The target is a CPCC family cysteine-rich protein from Enterobacterales, possibly a single domain of it.

Target sequence (residues unprefixed): MVIFFYIILKVILWVSNPKMVHQERCLNQLTRWTTGMINNLYPCPCCGKLVFESLGEHDICRNCNWEDDPFQYKNPDRKGGANRMSLNEAREAYQQDKAVI

Starting antibody Fv (heavy chain H:, light chain L:, each numbered sequentially): VH: QVQLQQSGAELMKPGASVKISCKSTGYTFTLYAIEWIKQRPGHGLEWIGEIDPGNGETNYNEKFKGKATFTADTSSNTAYMQLSSLTFEDSAVYYCARRLSRNQGNLPAYWGQGTSVTVSS VL: DIVMTQSPSSLSASLGGRVTITCKASQDLDLGLGWYQHRPGKGPRLLIHYAEFLVPGIPSRFSGGGSGRDYSFNISNLEPEDIATYYCLQYYGPGTFGGGTKLEIK

This is the structural model for those sequences.
């Protein structure tokens, strides 16, 4: 059941964002997302850590400092929301061990 | 839960000064600017300005420079607005509000209950 | 200064009905617009930010839209607690409220 759900989420992410299909981290994010949904926690859009009780409430991720702004989530290349970086810039910064601001 | 509790109503004479307090609970006080808003009867809402409690930086609407002064006390999680040289035009309800986000614009999201200031002879 | 022209200044509508309020800005806001409800005796309440994003906990009968200089706000299925004054706020620059719309329900 968990494995089947994991496979379905992997296919959805593949179709929705083909650029992520080639990264092992996409698979790890899918696993964290399914576990978080079972435990009523959701992954941070930037770092993937299961930190949020709900999405889009401007909570601040204690792991990577991303503020969960639903506008920047829906518009991942937009700067000038609750975070100075866009979501995609913040994801890159996090992967390179740089500050998310 | 985020709460902002304001000081009580003030009855003042022209020329006096008044200081309104705004005590914050339920969040980290130094991460969010506190906005101040004026509501005069028949005139809607007016942005007065804001203070960043983390570094003490202030931004004032040009209309209120010299009228309003903001301070914050991080030991008590309380922001203050002082209004000086009161006139009848300063009679209004004054609100404090926490900004929705840490970094973006003056979007008040969590409001205090309001403080009525009445200036009369 | 960004001037916000809100219309109408007052509305009267029936329970269960629908109303529309508009705000026009003197310049492009790039979706930097919020909508507030202000009931007498209570502090204002943020309903919508970024022109269209409903704040969590706000009923879905409230909605917003628009872009550029022209923004709209709708309330469907009007309820008695919707009696209030509604304001837009631009926050693209230093904040400026619209003049408000007083809603009465028959």
């Amino acid at each position: 059941m968990v494995i089947f759900f994991y496979i379905i989420l992997k296919v959805i992410l593949w179709v929705s964002n083909p650029k992520m299909v080639h990264q092992e981290r996409c698979l790890n994010q899918l696993t964290r997302w399914t576990t978080g949904m079972i435990n009523n926690l959701y992954p941070c859009p930037c770092c993937g850590k299961l930190v949020f009780e709900s999405l889009g409430e401007h909570d601040i991720c204690r792991n990577c400092n991303w503020e969960d702004d639903p506008f920047q989530y829906k518009n991942p290349d937009r700067k000038g929301g609750a975070n100075r970086m866009s979501l995609n810039e913040a994801r890159e910064a996090y992967q390179q061990d740089k500050a998310v601001i | 839960q985020v709460q902002l509790q304001q000081s009580g109503a003030e009855l003042m004479k022209p020329g006096a000064s008044v200081k309104i307090s705004c005590k914050s609970t339920g969040y980290t006080f130094t991460l969010y600017a506190i906005e101040w808003i004026k509501q005069r009867p028949g005139h809607g809402l007016e942005w007065i300005g804001e203070i960043d409690p983390g570094n003490g930086e202030t931004n004032y609407n040009e209309k209120f420079k010299g009228k309003a002064t903001f301070t914050a006390d991080t030991s008590s999680n309380t922001a203050y607005m002082q209004l000086s040289s009161l006139t009848f035009e300063d009679s209004a309800v004054y609100y404090c509000a926490r900004r929705l986000s840490r970094n973006q614009g003056n979007l008040p999201a969590y409001w205090g209950q309001g403080t009525s200031v009445t200036v009369s002879s | 200064d960004i001037v916000m022209t809100q219309s109408p200044s007052s509305l009267s509508a029936s329970l269960g009905g629908r109303v529309t309020i508009t705000c026009k800005a003197s310049q492009d806001l790039d979706l930097g617009l919020g909508w507030y409800q202000h009931r007498p005796g209570k502090g204002p309440r943020l309903l919508i930010h970024y022109a269209e994003f409903l704040v969590p906990g706000i009923p879905s009968r409230f909605s917003g839209g628009g872009s550029g200089r022209d923004y709209s706000f709708n309330i469907s299925n009007l309820e008695p607690e919707d009696i209030a004054t509604y304001y837009c706020l631009q926050y693209y620059g230093p904040g400026t409220f619209g003049g408000g719309t007083k809603l009465e329900i028959k």

Every structure and binding outcome here is a computed prediction, and none comes from an assay.

## Candidate 1

The first mutation is H:asparagine 106 to glutamate, at a CDR-H3 position with no lasting target contact. In summary, it is a predicted setback. The variant has no reliable docked position, so the cause is unclear, and the starting design remains the template.

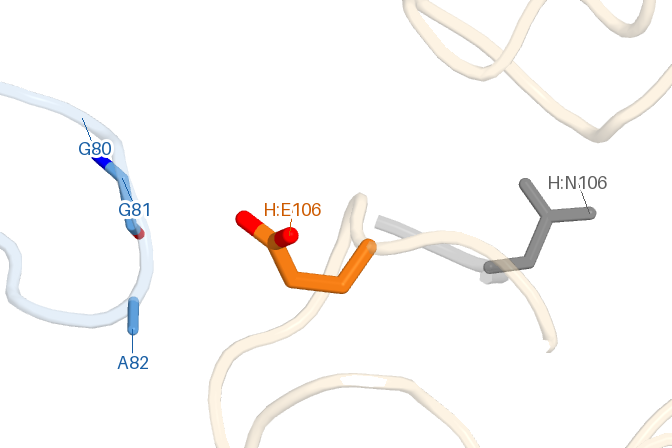
H:asparagine 106 to glutamate near Gly80, Gly81 and Ala82, with the old side chain gray, the new one orange and the target blue. These views use one predicted model apiece and draw its polar contacts as dashes; the text goes by what most predictions agree on, which may be fewer bonds.

## Candidate 2

H:glutamine 104 to methionine is paired with L:tyrosine 50 to leucine. H:Gln104, in CDR-H3, rests on Gly81, while L:Tyr50, in CDR-L2, hydrogen-bonds to Asp69 and packs against Phe71. The call is that predicted binding is down. The complex is poorly defined, and neither mutation can be blamed individually.

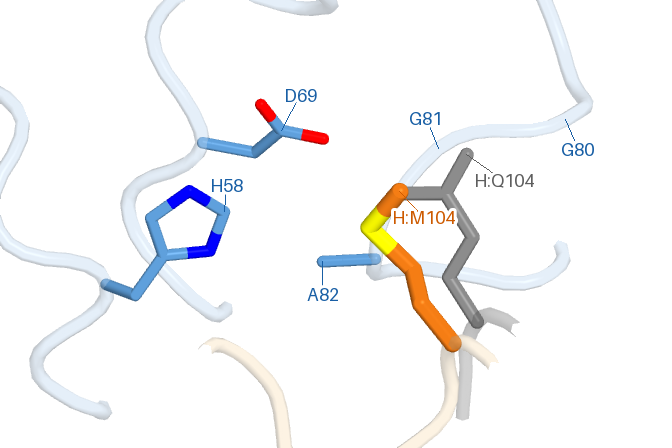
H:glutamine 104 to methionine, with Gly80, Gly81 and Ala82.

## Candidate 3

L:aspartate 30 to tyrosine accompanies L:proline 56 to valine. L:Asp30, in CDR-L1, forms a salt bridge with Arg78, and L:Pro56, in CDR-L2, lies against Glu57. Benchmarked against the template, the pair ranks far lower for predicted binding. No dependable placement emerges. Tyrosine cannot keep the salt bridge, a plausible cost, but the valine may also contribute.

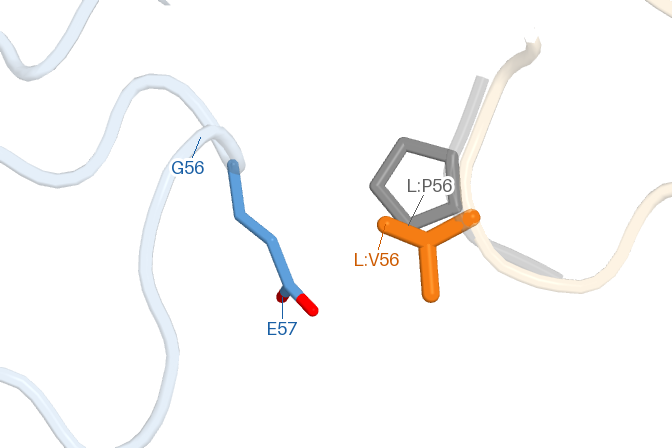
L:proline 56 to valine, laid onto the earlier pose beside Gly56 and Glu57.

## Candidate 4

L:valine 55 to alanine trims a CDR-L2 residue that has no persistent contact with the target. Predicted affinity is greatly improved, and this candidate becomes the template.

The alanine makes no stable contact either. Elsewhere, H:Asn103 shifts its hydrogen bond from the backbone of Ala82 to that of Gly81 and packs against Ala82 and Asn83, while L:Leu31 leaves Phe71. The benefit seems indirect, perhaps because a smaller side chain lets the binding loops settle differently.

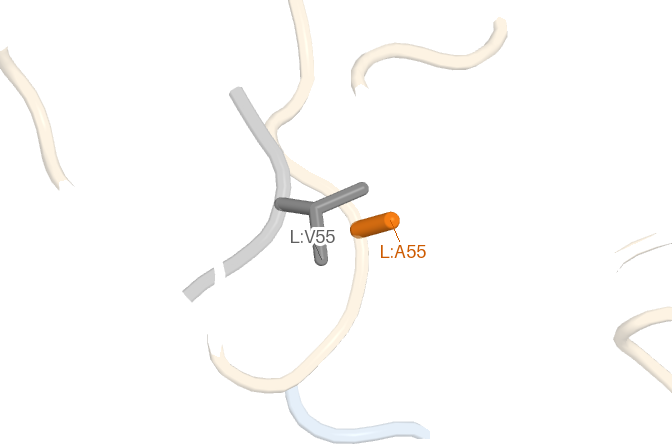
L:valine 55 to alanine, with no target residue close enough to draw.

## Candidate 5

H:tyrosine 32 to valine alters a CDR-H1 residue that only grazes Ile60. The binder ends up with far worse predicted binding. Valine does not reach the target. So light a contact hardly explains the loss, and the aromatic ring may also support the neighbouring CDR-H3.

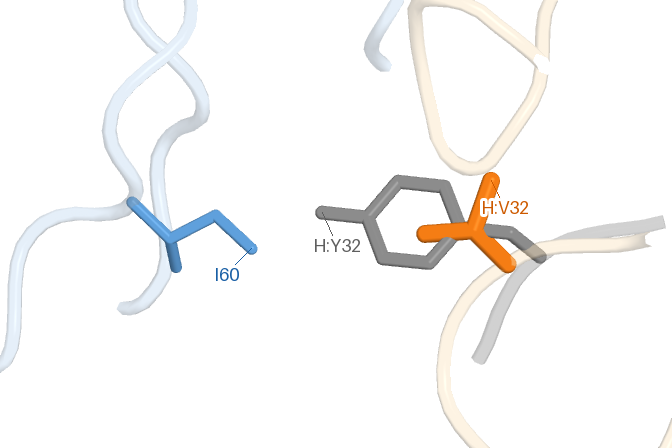
H:tyrosine 32 to valine, with Ile60.

## Candidate 6

L:tyrosine 50 to methionine replaces a ring that, in the current template, simply packs against Phe71. In summary, the predicted change is neutral, and the tyrosine stays. Methionine keeps the Phe71 contact, suggesting that a long, flexible hydrophobic side chain can stand in for the ring here.

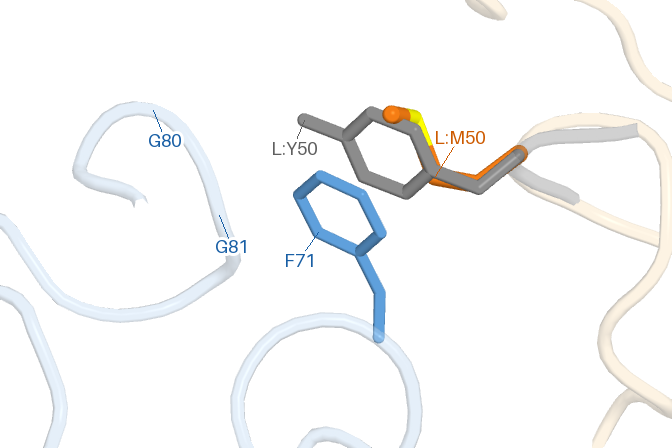
L:tyrosine 50 to methionine, with Phe71, Gly80 and Gly81.

## Candidate 7

H:serine 101 to leucine comes with L:tyrosine 50 to arginine. H:Ser101, in CDR-H3, sits against Ala82, and L:Tyr50 against Phe71. Here the call is that predicted binding is sharply down. The model cannot place the binder with certainty. Crowding by the leucine and a new charge beside Phe71 are both possible causes.

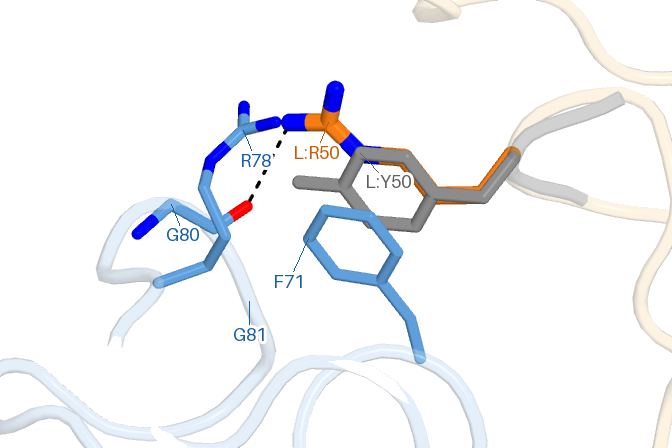
L:tyrosine 50 to arginine, with Phe71, Arg78, Gly80 and Gly81.

## Candidate 8

H:serine 101 to glutamate changes the residue against Ala82 on its own. Compared with the template, the variant ranks far lower for predicted binding. Its docking is again uncertain. Glutamate may be too large for the space, and it would bring negative charge near Glu67 and Asp69.

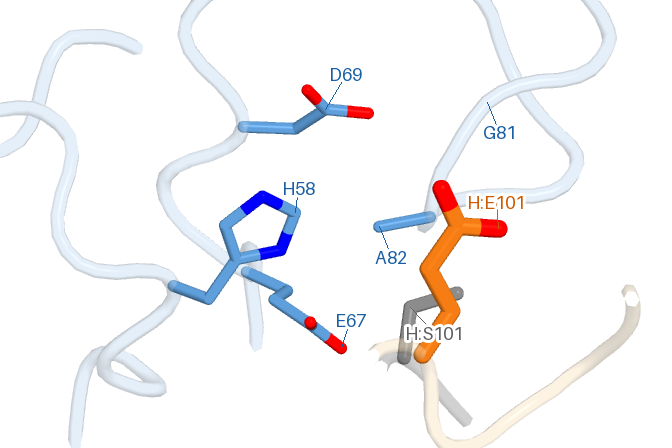
H:serine 101 to glutamate, with His58, Glu67, Asp69 and Ala82.

## Candidate 9

H:serine 101 to glycine is combined with L:glycine 32 to arginine. The serine touches Ala82, while L:Gly32, in CDR-L1, has no regular target partner. Predicted affinity is improved, and both mutations enter the template.

H:Gly101 just brushes His58, Glu67 and Ala82, and its neighbour H:Arg102 gains packing against Glu67 and a hydrogen bond to Asn83. L:Arg32 hydrogen-bonds to the Gly80 backbone, though it lies near the like charge of Arg78. Glycine may let CDR-H3 sit closer, but this candidate cannot divide the credit.

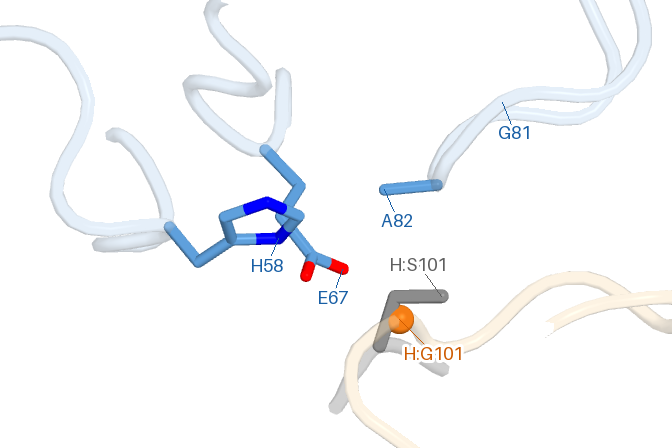
H:serine 101 to glycine, with His58, Glu67, Gly81 and Ala82.

## Candidate 10

L:aspartate 30 to tyrosine now appears alone, at the position that forms the salt bridge with Arg78. The binder is predicted to bind far worse. The tyrosine finds no lasting contact. With the mutation isolated, the lost charge pair is the likely cause, which also fits candidate 3.

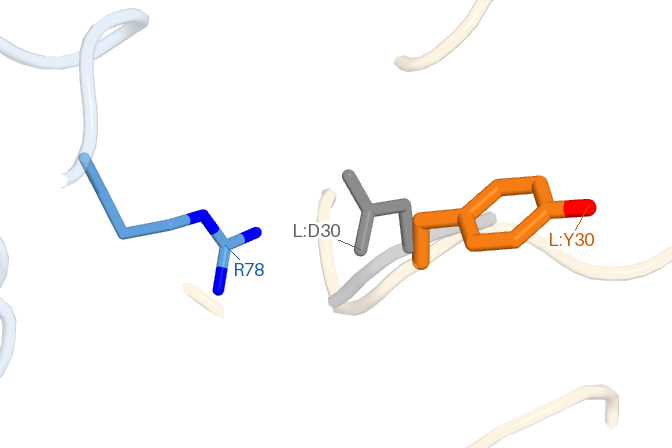
L:aspartate 30 to tyrosine, with Arg78.

## Candidate 11

H:leucine 100 to proline affects the CDR-H3 residue that packs against His58. In summary, it is a large predicted setback. No well-defined complex results. Proline shortens the side chain and restricts the backbone, so it may both give up His58 and distort the loop that carries H:Arg102.

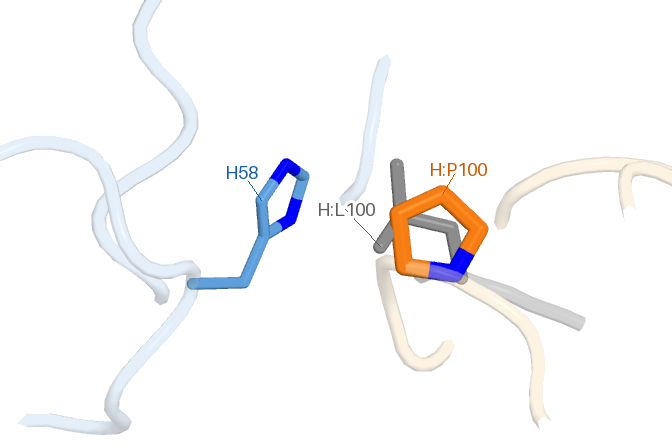
H:leucine 100 to proline, with His58.

## Candidate 12

H:asparagine 103 to glycine removes a CDR-H3 side chain that hydrogen-bonds to the Gly81 backbone. The residue also packs against Ala82, Asn83 and Arg84 and makes a main-chain hydrogen bond with Ala82. The call is that predicted binding is down. Only the main-chain bond survives, suggesting that the amide side chain helps hold this target loop.

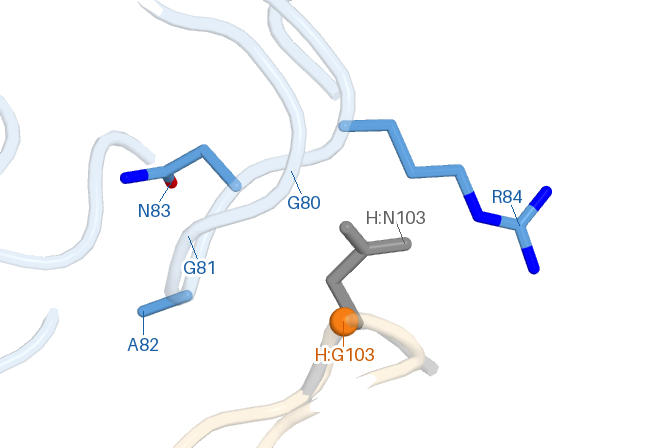
H:asparagine 103 to glycine, with Gly81, Ala82, Asn83 and Arg84.

## Candidate 13

H:tyrosine 32 to tryptophan enlarges a ring that now skims Ile60 and Glu67. Benchmarked against the template, the variant ranks about equally for predicted binding, and the tyrosine is kept.

Tryptophan packs against Ile60, H:Asn103 gains a hydrogen bond to the Asn83 backbone, and H:Gln104 meets Gly81 and Ala82. These additions bring no clear benefit. Given the valine result, the position appears to need a large side chain, with either ring sufficient.

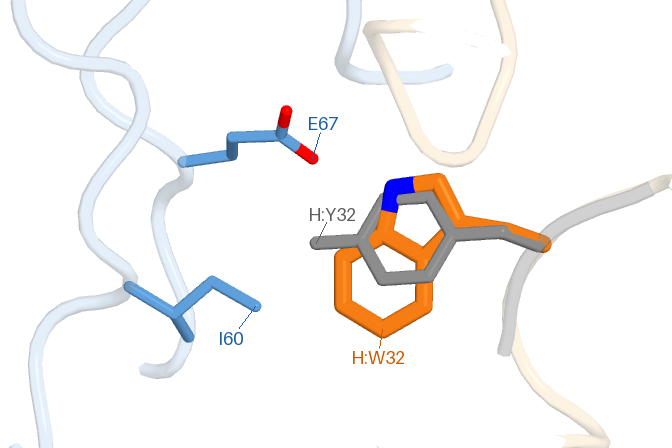
H:tyrosine 32 to tryptophan, with Ile60 and Glu67.

## Candidate 14

H:asparagine 106 to glutamate returns on the current template, where the asparagine hydrogen-bonds to the Gly81 backbone. Predicted affinity is improved, and the glutamate is carried forward.

H:Glu106 packs against Gly81 and Ala82, despite the nearby negative charge of Asp69. New hydrogen bonds link H:Asn103 to the Asn83 backbone, L:Tyr50 to the Gly81 backbone and the L:Asp30 backbone to Arg78. The gain probably reflects a closer fit along this target loop. Since the same mutation lost ground in candidate 1, its value seems to depend on the mutations adopted in between.

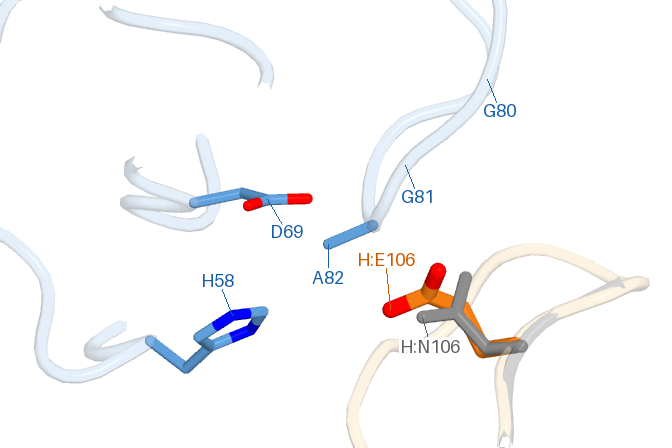
H:asparagine 106 to glutamate, with Asp69, Gly80, Gly81 and Ala82.

## Candidate 15

L:histidine 49 to methionine changes a framework residue that rests on Pro70. The binder ends up with far worse predicted binding. The pose becomes unreliable, leaving the reason open. Flat rings pack well against proline, and a flexible chain may not reproduce that fit.

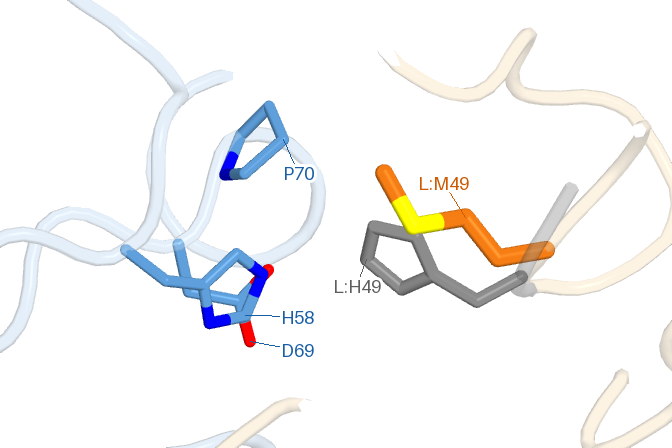
L:histidine 49 to methionine, with His58, Asp69 and Pro70.

## Candidate 16

H:glycine 101 to alanine adds a methyl group where the template lightly meets His58, Glu67 and Ala82. In summary, it is a predicted setback.

Alanine packs against Ala82, but H:Arg102 loses its Glu67 packing and Asn83 hydrogen bond, and H:Asn103 loses its main-chain bond with Ala82. Even a methyl group seems to hold the loop away or alter its shape, consistent with the results for larger residues here.

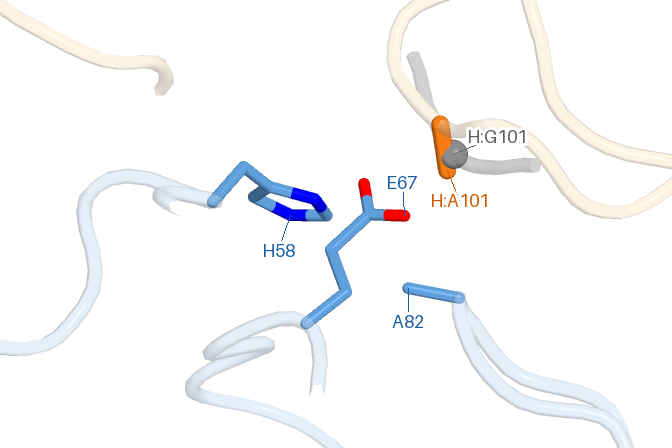
H:glycine 101 to alanine, with His58, Glu67 and Ala82.

## Candidate 17

H:glutamate 106 to arginine reverses the charge of a residue that lies against Gly81 and Ala82, close to Asp69. The call is that predicted binding is down.

The arginine forms no stable contact, even with Asp69. L:Tyr50 trades its Gly81 contacts for a hydrogen bond to the Gly80 backbone, and the L:Asp30 backbone releases Arg78. H:Gln104 gains packing against Gly81 and L:Glu52 a salt bridge with Lys74, evidently without making up the difference. Fit against the loop appears to matter more here than charge pairing.

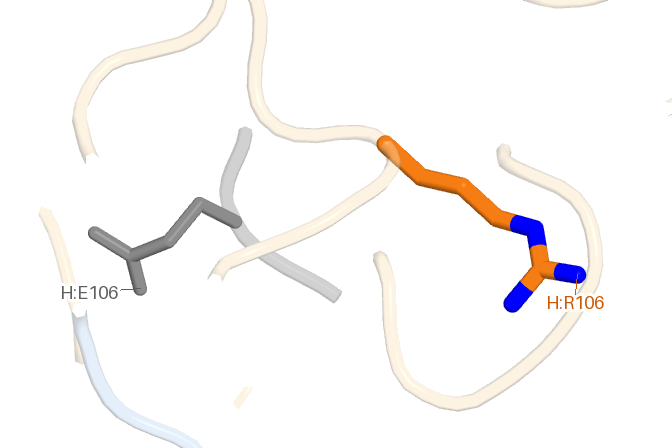
H:glutamate 106 to arginine, with the old binder laid onto the new pose and no target residue close enough to draw.

## What the target wants

Candidate 14 is the best design overall, with a confidently modelled interface and far better predicted binding than the start. It carries L:Ala55, H:Gly101, L:Arg32 and H:Glu106.

Final sequence: VH: QVQLQQSGAELMKPGASVKISCKSTGYTFTLYAIEWIKQRPGHGLEWIGEIDPGNGETNYNEKFKGKATFTADTSSNTAYMQLSSLTFEDSAVYYCARRLGRNQGELPAYWGQGTSVTVSS VL: DIVMTQSPSSLSASLGGRVTITCKASQDLDLRLGWYQHRPGKGPRLLIHYAEFLAPGIPSRFSGGGSGRDYSFNISNLEPEDIATYYCLQYYGPGTFGGGTKLEIK

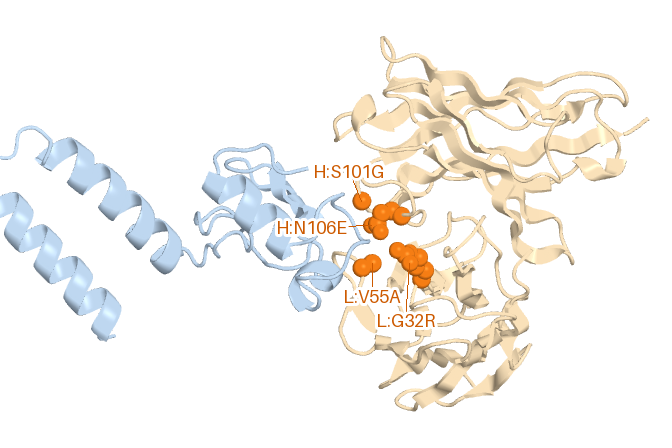
The final complex, with the target pale blue, the binder pale orange and the side chains that differ from the start as orange spheres.

The predictions favor a CDR-H3 that fits closely against the target's strands and its Gly81 to Asn83 loop. H:Arg102, never mutated, forms a salt bridge with Glu67, packs against Ile60 and hydrogen-bonds to Asn65 and Asn83. Around it, the preferred residues are hydrophobic H:Leu100 against His58, glycine at H:101, and H:Asn103 with its amide bonding to the target backbone. Glutamate is favored at H:106, but only in the later background. Nearby, H:32 does best with an aromatic ring.

On the light chain, the predictions favor acidic L:Asp30 opposite Arg78 and a small residue at L:55. L:His49, L:Tyr50 and L:Phe53 together cover Pro70, Phe71 and Lys74, with methionine tolerated at L:50 in an earlier template. L:Pro56 rests on Glu57 and His58. L:Arg32 is retained, although its own contribution is never isolated.

The predictions argue against side-chain bulk at H:101, proline at H:100, arginine at H:106, shrinking H:32 or H:103, methionine at L:49 and giving up the Arg78 salt bridge.